User: The target is a tRNA ligase phosphodiesterase domain-containing protein from Alteromonas.

Target sequence: MAYSCYLVKPEQIKRIASPVHCNHFMHHITVDFGIPNNSPLPSNPNNVQVIGVASDDKAQALVVSVDGKKERSNGQVFHITVSTADNVKPVYSNRLLESGYTPINPINIDVEPSFVNW

Starting minibinder: NSSSESDEQAEFEIMQVQHHLQVMDEYLEDLRRRGASREEIRELEREIEEMEEALRRMIEAYRRSRQ

The two are predicted to dock like this:
Amino acid sequence: MAYSCYLVKPEQIKRIASPVHCNHFMHHITVDFGIPNNSPLPSNPNNVQVIGVASDDKAQALVVSVDGKKERSNGQVFHITVSTADNVKPVYSNRLLESGYTPINPINIDVEPSFVNW
Amino acid sequence: NSSSESDEQAEFEIMQVQHHLQVMDEYLEDLRRRGASREEIRELEREIEEMEEALRRMIEAYRRSRQ
Repeated sequence: MAYSCYLVKPEQIKRIASPVHCNHFMHHITVDFGIPNNSPLPSNPNNVQVIGVASDDKAQALVVSVDGKKERSNGQVFHITVSTADNVKPVYSNRLLESGYTPINPINIDVEPSFVNW
Repeated sequence: NSSSESDEQAEFEIMQVQHHLQVMDEYLEDLRRRGASREEIRELEREIEEMEEALRRMIEAYRRSRQ
């Protein structure tokens, strides 16, 4: 089984949002998971933008659009986990974003498609 | 500059395991939402625990190498 993502260099993200919690991430956007090992690599997107911010006492995340789409195939929003508090897993970002996010003027970022077999 | 390259390689490997664990956690949430069998859920939980232990050892080894 496999998953696909877009890799992100943290320095781009730090200019948009300074980490406020102790555990730092800022290195990927999950695209698909639980897919066949022979699945195609995601195509290079034309435009990846940070379009929103969310934070609470447990986690900090940025909402992303990929070529104008906010939702990945499973219906959850594309996002970058920036930071989490102690004992908080980055998967919590999905719970954080269910409560919504604050829109921002879109900021373009550079990404690299990646595919991982496990 | 082998020390700097070694640090970058170790940091990259830690990042890859962290990313892998995040995806495993998302898959576990998906299995629970779909009502997967207890056996399937327990197997994935065990795999996650093993990977978490491996990550802990990698981080400890990295920290010791920097002292």

Advisor: Every structure and binding outcome here is a computed prediction, and none is an experimental measurement.

User: What does the binder substitution Q22L do in the first round?

Advisor: Q22 hydrogen-bonds to target H28 and rests against P90. Replacing it is predicted to be neutral, so the starting sequence remains the working design. Leucine contacts target H28, P90 and V91, while binder E26 gains a hydrogen bond to target N94, perhaps offsetting the lost bond.

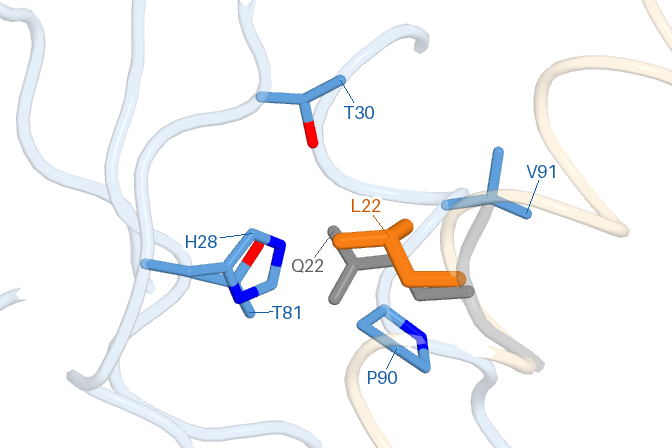
Q22L near target H28, P90 and V91, with the old side chain gray, the new one orange and target residues blue. Each close-up shows one of several predicted models, with close polar atoms joined by dashes; the discussion ignores those that don't recur across predictions.

User: What about M24Q, D25N and Y27L together?

Advisor: M24 touches target W118, D25 meets target K89 and V91, and Y27 lies against target M1, F33 and W118. The variant underperforms in silico and has no reliable placement. Losing aromatic packing or the salt bridge to K89 could be responsible.

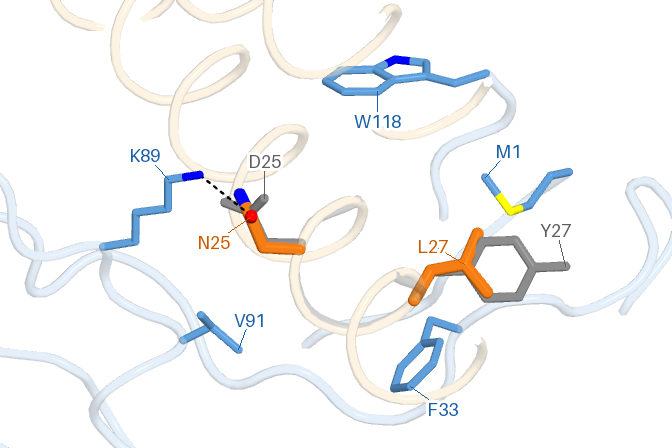
Y27L and D25N with target M1, F33, K89 and W118.

User: And V23L, R33Q and E52H?

Advisor: V23 sits among target Y3, F33 and W118, R33 is near the like-charged target R95, and E52 forms a salt bridge with target K89. This set is predicted to be severely damaging. The binding geometry becomes uncertain, and no substitution can be blamed individually.

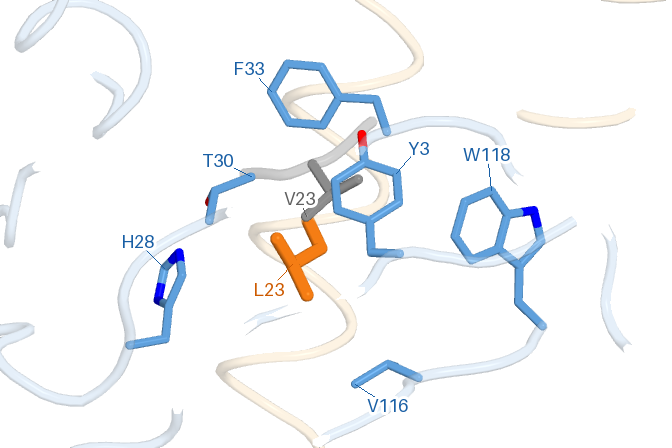
V23L among target Y3, F33 and W118.

User: How do M15V, V23I and E26W fare?

Advisor: M15 touches target H27, and V23 the aromatic cluster. E26 contacts target F33 and V91 and pairs with R72. The combination underperforms badly in silico, with no dependable pose. Tryptophan may be too bulky here, though the other changes could contribute.

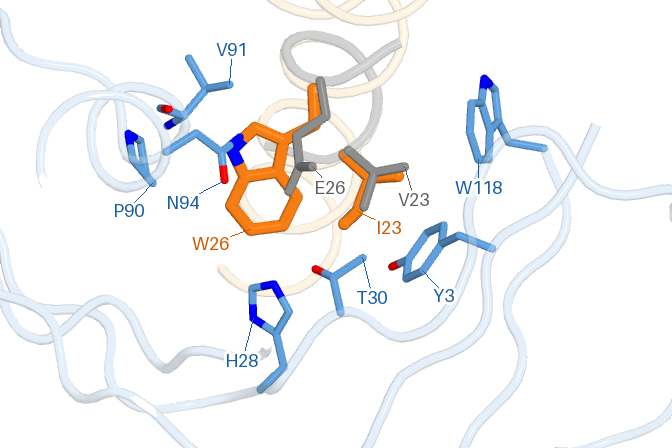
E26W and V23I near target Y3, T30, V91 and N94.

User: What does E26A do alone?

Advisor: It removes the glutamate that reaches target R72, F33 and V91, and is predicted to be highly deleterious. No convincing complex emerges, probably because alanine supplies neither the charge nor the reach.

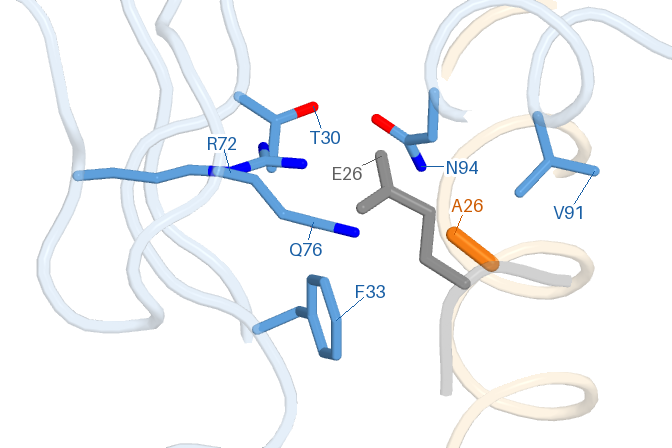
E26A with target F33, R72 and V91.

User: And E26Q?

Advisor: The same partner of target R72 becomes an amide, which is predicted to be harmful, though less so than alanine. The pose is again uncertain. Since glutamine has nearly the same shape, the negative charge itself seems to matter.

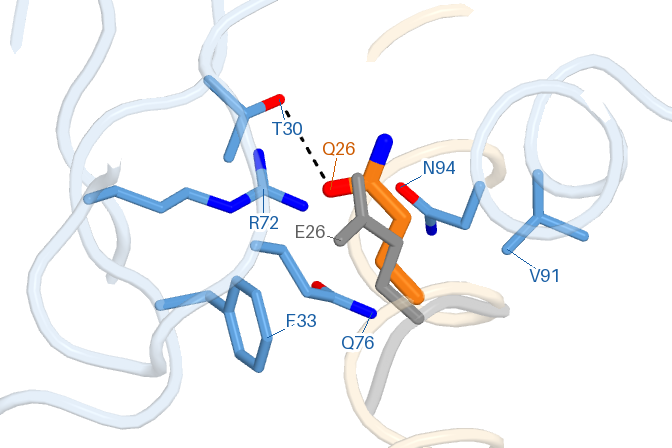
E26Q beside target T30, R72 and N94.

User: What happens with Q22H, R33A and I48Y?

Advisor: Q22 bonds to target H28, R33 lies near target R95, and I48, on the second helix, grazes target K89. The trio is predicted to be tolerated but is not carried forward. H22 keeps the hydrogen bond and touches target P90 and V91, while A33 makes no lasting contact. Y48 leans on target K89, which loses its packing with binder D25 and its salt bridge with binder E52. Gains and losses may cancel.

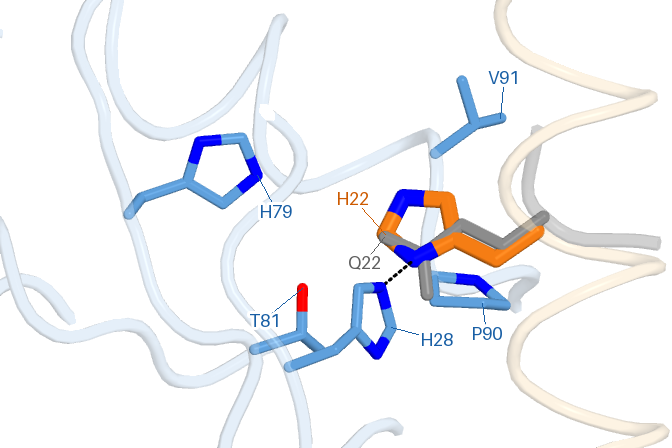
Q22H near target H28, P90 and V91.

User: What about M15A, Q22L and D25P?

Advisor: M15 contacts target H27, Q22 target H28 and P90, and D25 target K89 and V91. This round is predicted to be very harmful, leaving no trustworthy pose. Q22L is tolerated alone, so suspicion falls on proline disrupting the first helix, the lost methionine contact, or both.

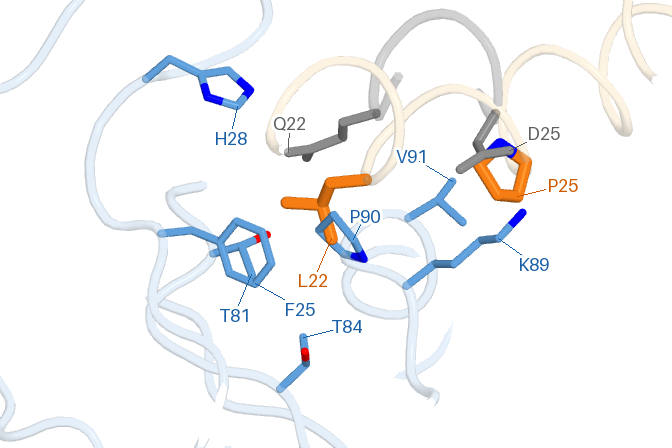
Q22L and D25P, overlaid on the earlier design's pose, near target H28, K89 and V91.

User: And E26P?

Advisor: Exchanging the residue that meets target R72, F33 and V91 for proline is predicted to be strongly deleterious. The binder cannot be placed reliably. Proline removes the charge and probably distorts the helix too.

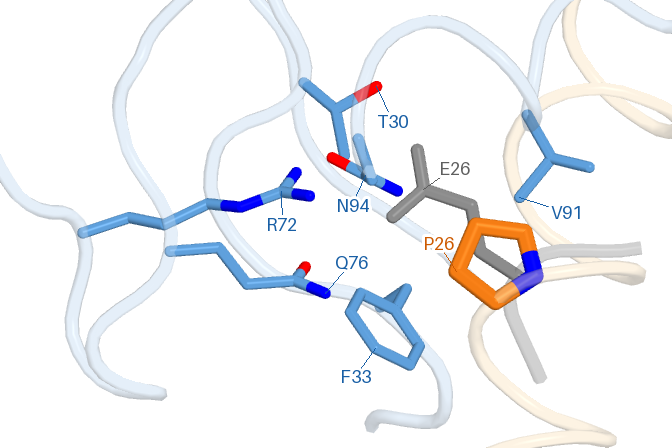
E26P with target F33, R72 and V91.

User: What does I48V change?

Advisor: I48 only brushes target K89. Shortening it is predicted to be harmless, and the working design stays. Valine makes the same glancing contact, suggesting a peripheral position. Elsewhere, binder Q18 picks up target F25.

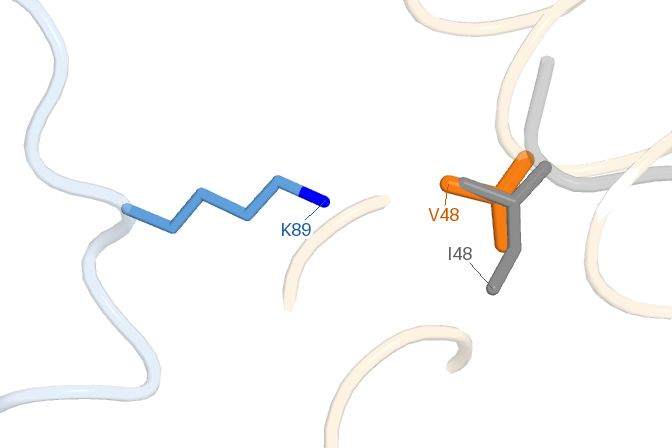
I48V beside target K89.

User: How about H20F?

Advisor: H20 rests on target Y3 and W118. The variant matches the working design in silico and is not adopted. Phenylalanine keeps both contacts, so one ring apparently serves as well as the other. Binder E26 gains a hydrogen bond to target T30, while binder Q22 loses its bond to target H28.

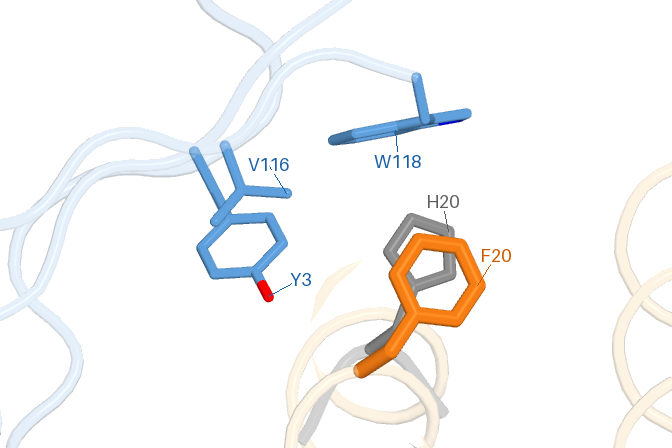
H20F with target Y3, V116 and W118.

User: What does V23L do by itself?

Advisor: V23 nestles against target Y3, F33 and W118. Leucine underperforms in silico and gives no settled pose. The space between those rings may be too tight for a longer side chain.

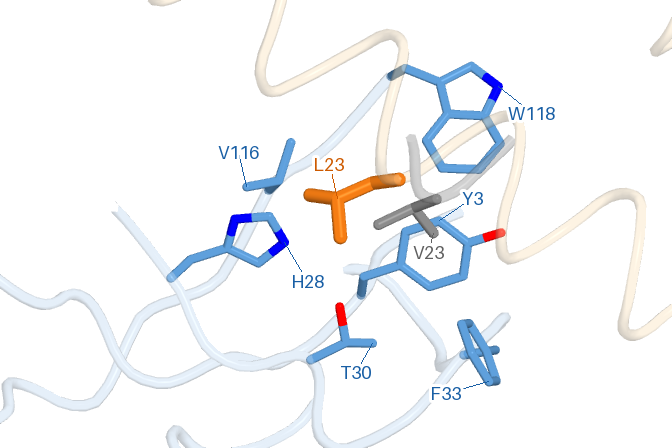
V23L among target Y3, T30, F33 and W118.

User: And H20M?

Advisor: Replacing the histidine on target Y3 and W118 with methionine is predicted to be neutral, so H20 stays. M20 retains only W118, and binder Q22 switches its hydrogen bond from target H28 to T81. A ring appears optional here.

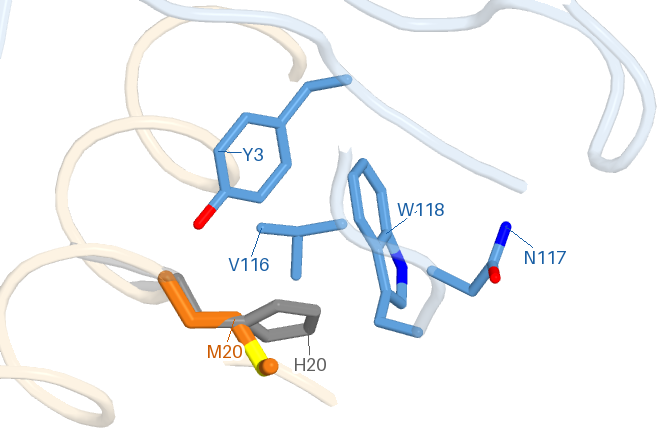
H20M near target Y3, V116 and W118.

User: What about H19V?

Advisor: H19 lies against target Y3, C5 and H28. The variant outperforms the working design by a wide margin in silico and takes its place. V19 contacts target H27 and H28. Binder E26 gains hydrogen bonds to target T30 and N94, although binder Q22 loses its bond to target H28. A compact hydrophobic residue may let the helix seat better.

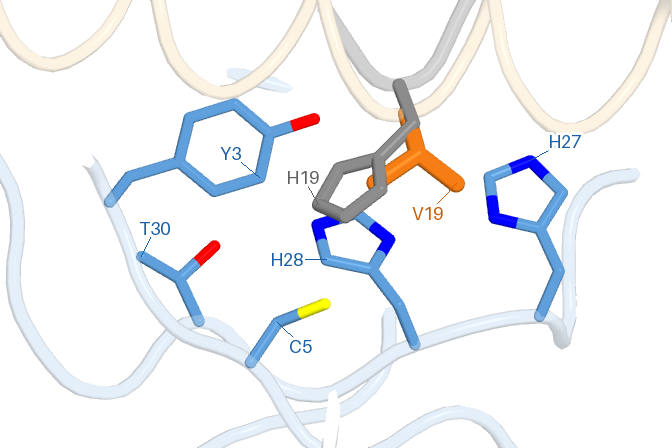
H19V with target Y3, C5, H27 and H28.

User: What does adding E5P do?

Advisor: E5 has no persistent target contact. The substitution is predicted to be tolerated but is not kept. Proline makes no lasting contact either, and probably disturbs little so near the start of the helix.

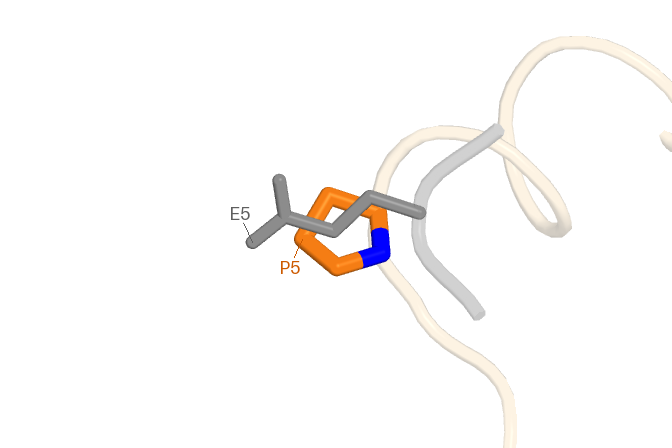
E5P, with no target residue close enough to show.

User: And Q16M, Q22D and E52N?

Advisor: Q16 skims target L7, Q22 now rests on target H28 and P90, and E52 pairs with target K89. The set is predicted to be beneficial, and all three join V19 in the working design. M16 packs against L7. D22 keeps both contacts and hydrogen-bonds to target H28 and the backbone of V91, while N52 gives up the salt bridge. The added packing and bonds plausibly outweigh that loss, but no substitution can take sole credit.

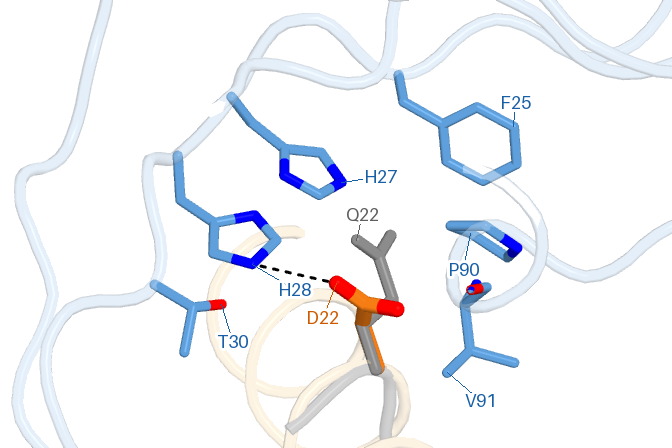
Q22D near target H28, P90 and V91.

User: How do V23L, E26F and D30W fare?

Advisor: V23 touches target Y3 and F33, and D30 also meets F33. E26 bonds to target T30 and N94, pairs with R72 and contacts F33 and V91. The combination is predicted to be severely damaging and is dropped. No credible pose remains, possibly because the larger residues crowd the site and erase the glutamate's polar network.

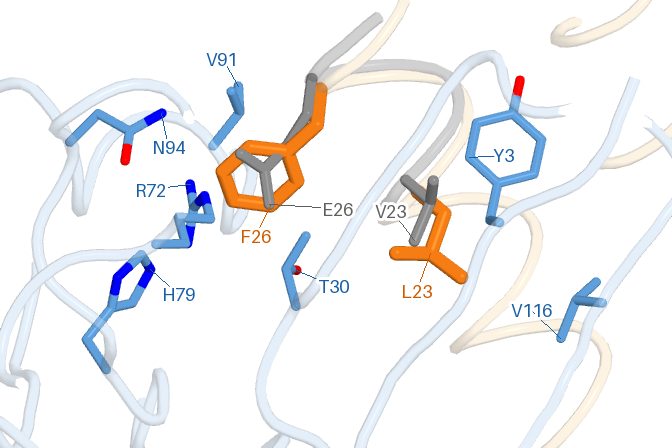
E26F and V23L with target Y3, T30, R72 and N94.

User: Which design is best overall?

Advisor: The one carrying Q16M, H19V, Q22D and E52N, which far outperforms the start in silico and has a confidently modelled interface.

Final sequence: NSSSESDEQAEFEIMMVQVHLDVMDEYLEDLRRRGASREEIRELEREIEEMNEALRRMIEAYRRSRQ

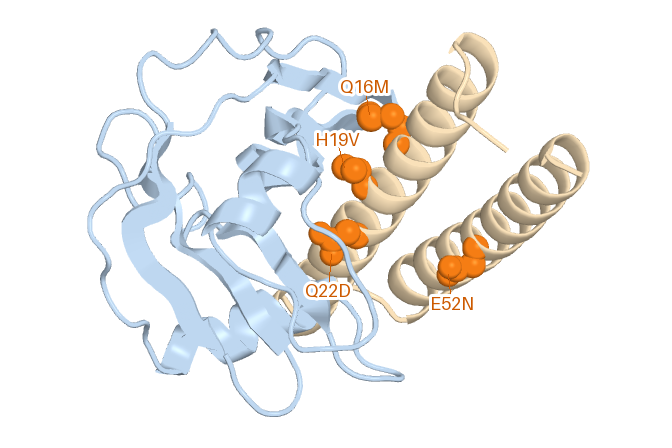
The final complex, with the target pale blue, the binder pale orange and changed side chains as orange spheres.

User: What does this target want from a binder?

Advisor: The predictions favor an interface carried by the first helix, with glutamate at binder position 26 facing target R72, T30 and N94. They also favor compact hydrophobic side chains: valine at 19 against target H27 and H28, and valine at 23 against target Y3 and F33.

Methionine at 16, on target L7, and aspartate at 22, bonding to target H28 and V91, are supported only as part of a group with E52N. Binder M24 and Y27 cover target W118, and binder D25 and E29 pair with target K89 and R95, though none is changed alone. Binder positions 5, 20, 22 and 48 accept some variety.

The predictions argue against removing the charge at 26, putting leucine at 23 and, probably, placing proline in the middle of the binding helix.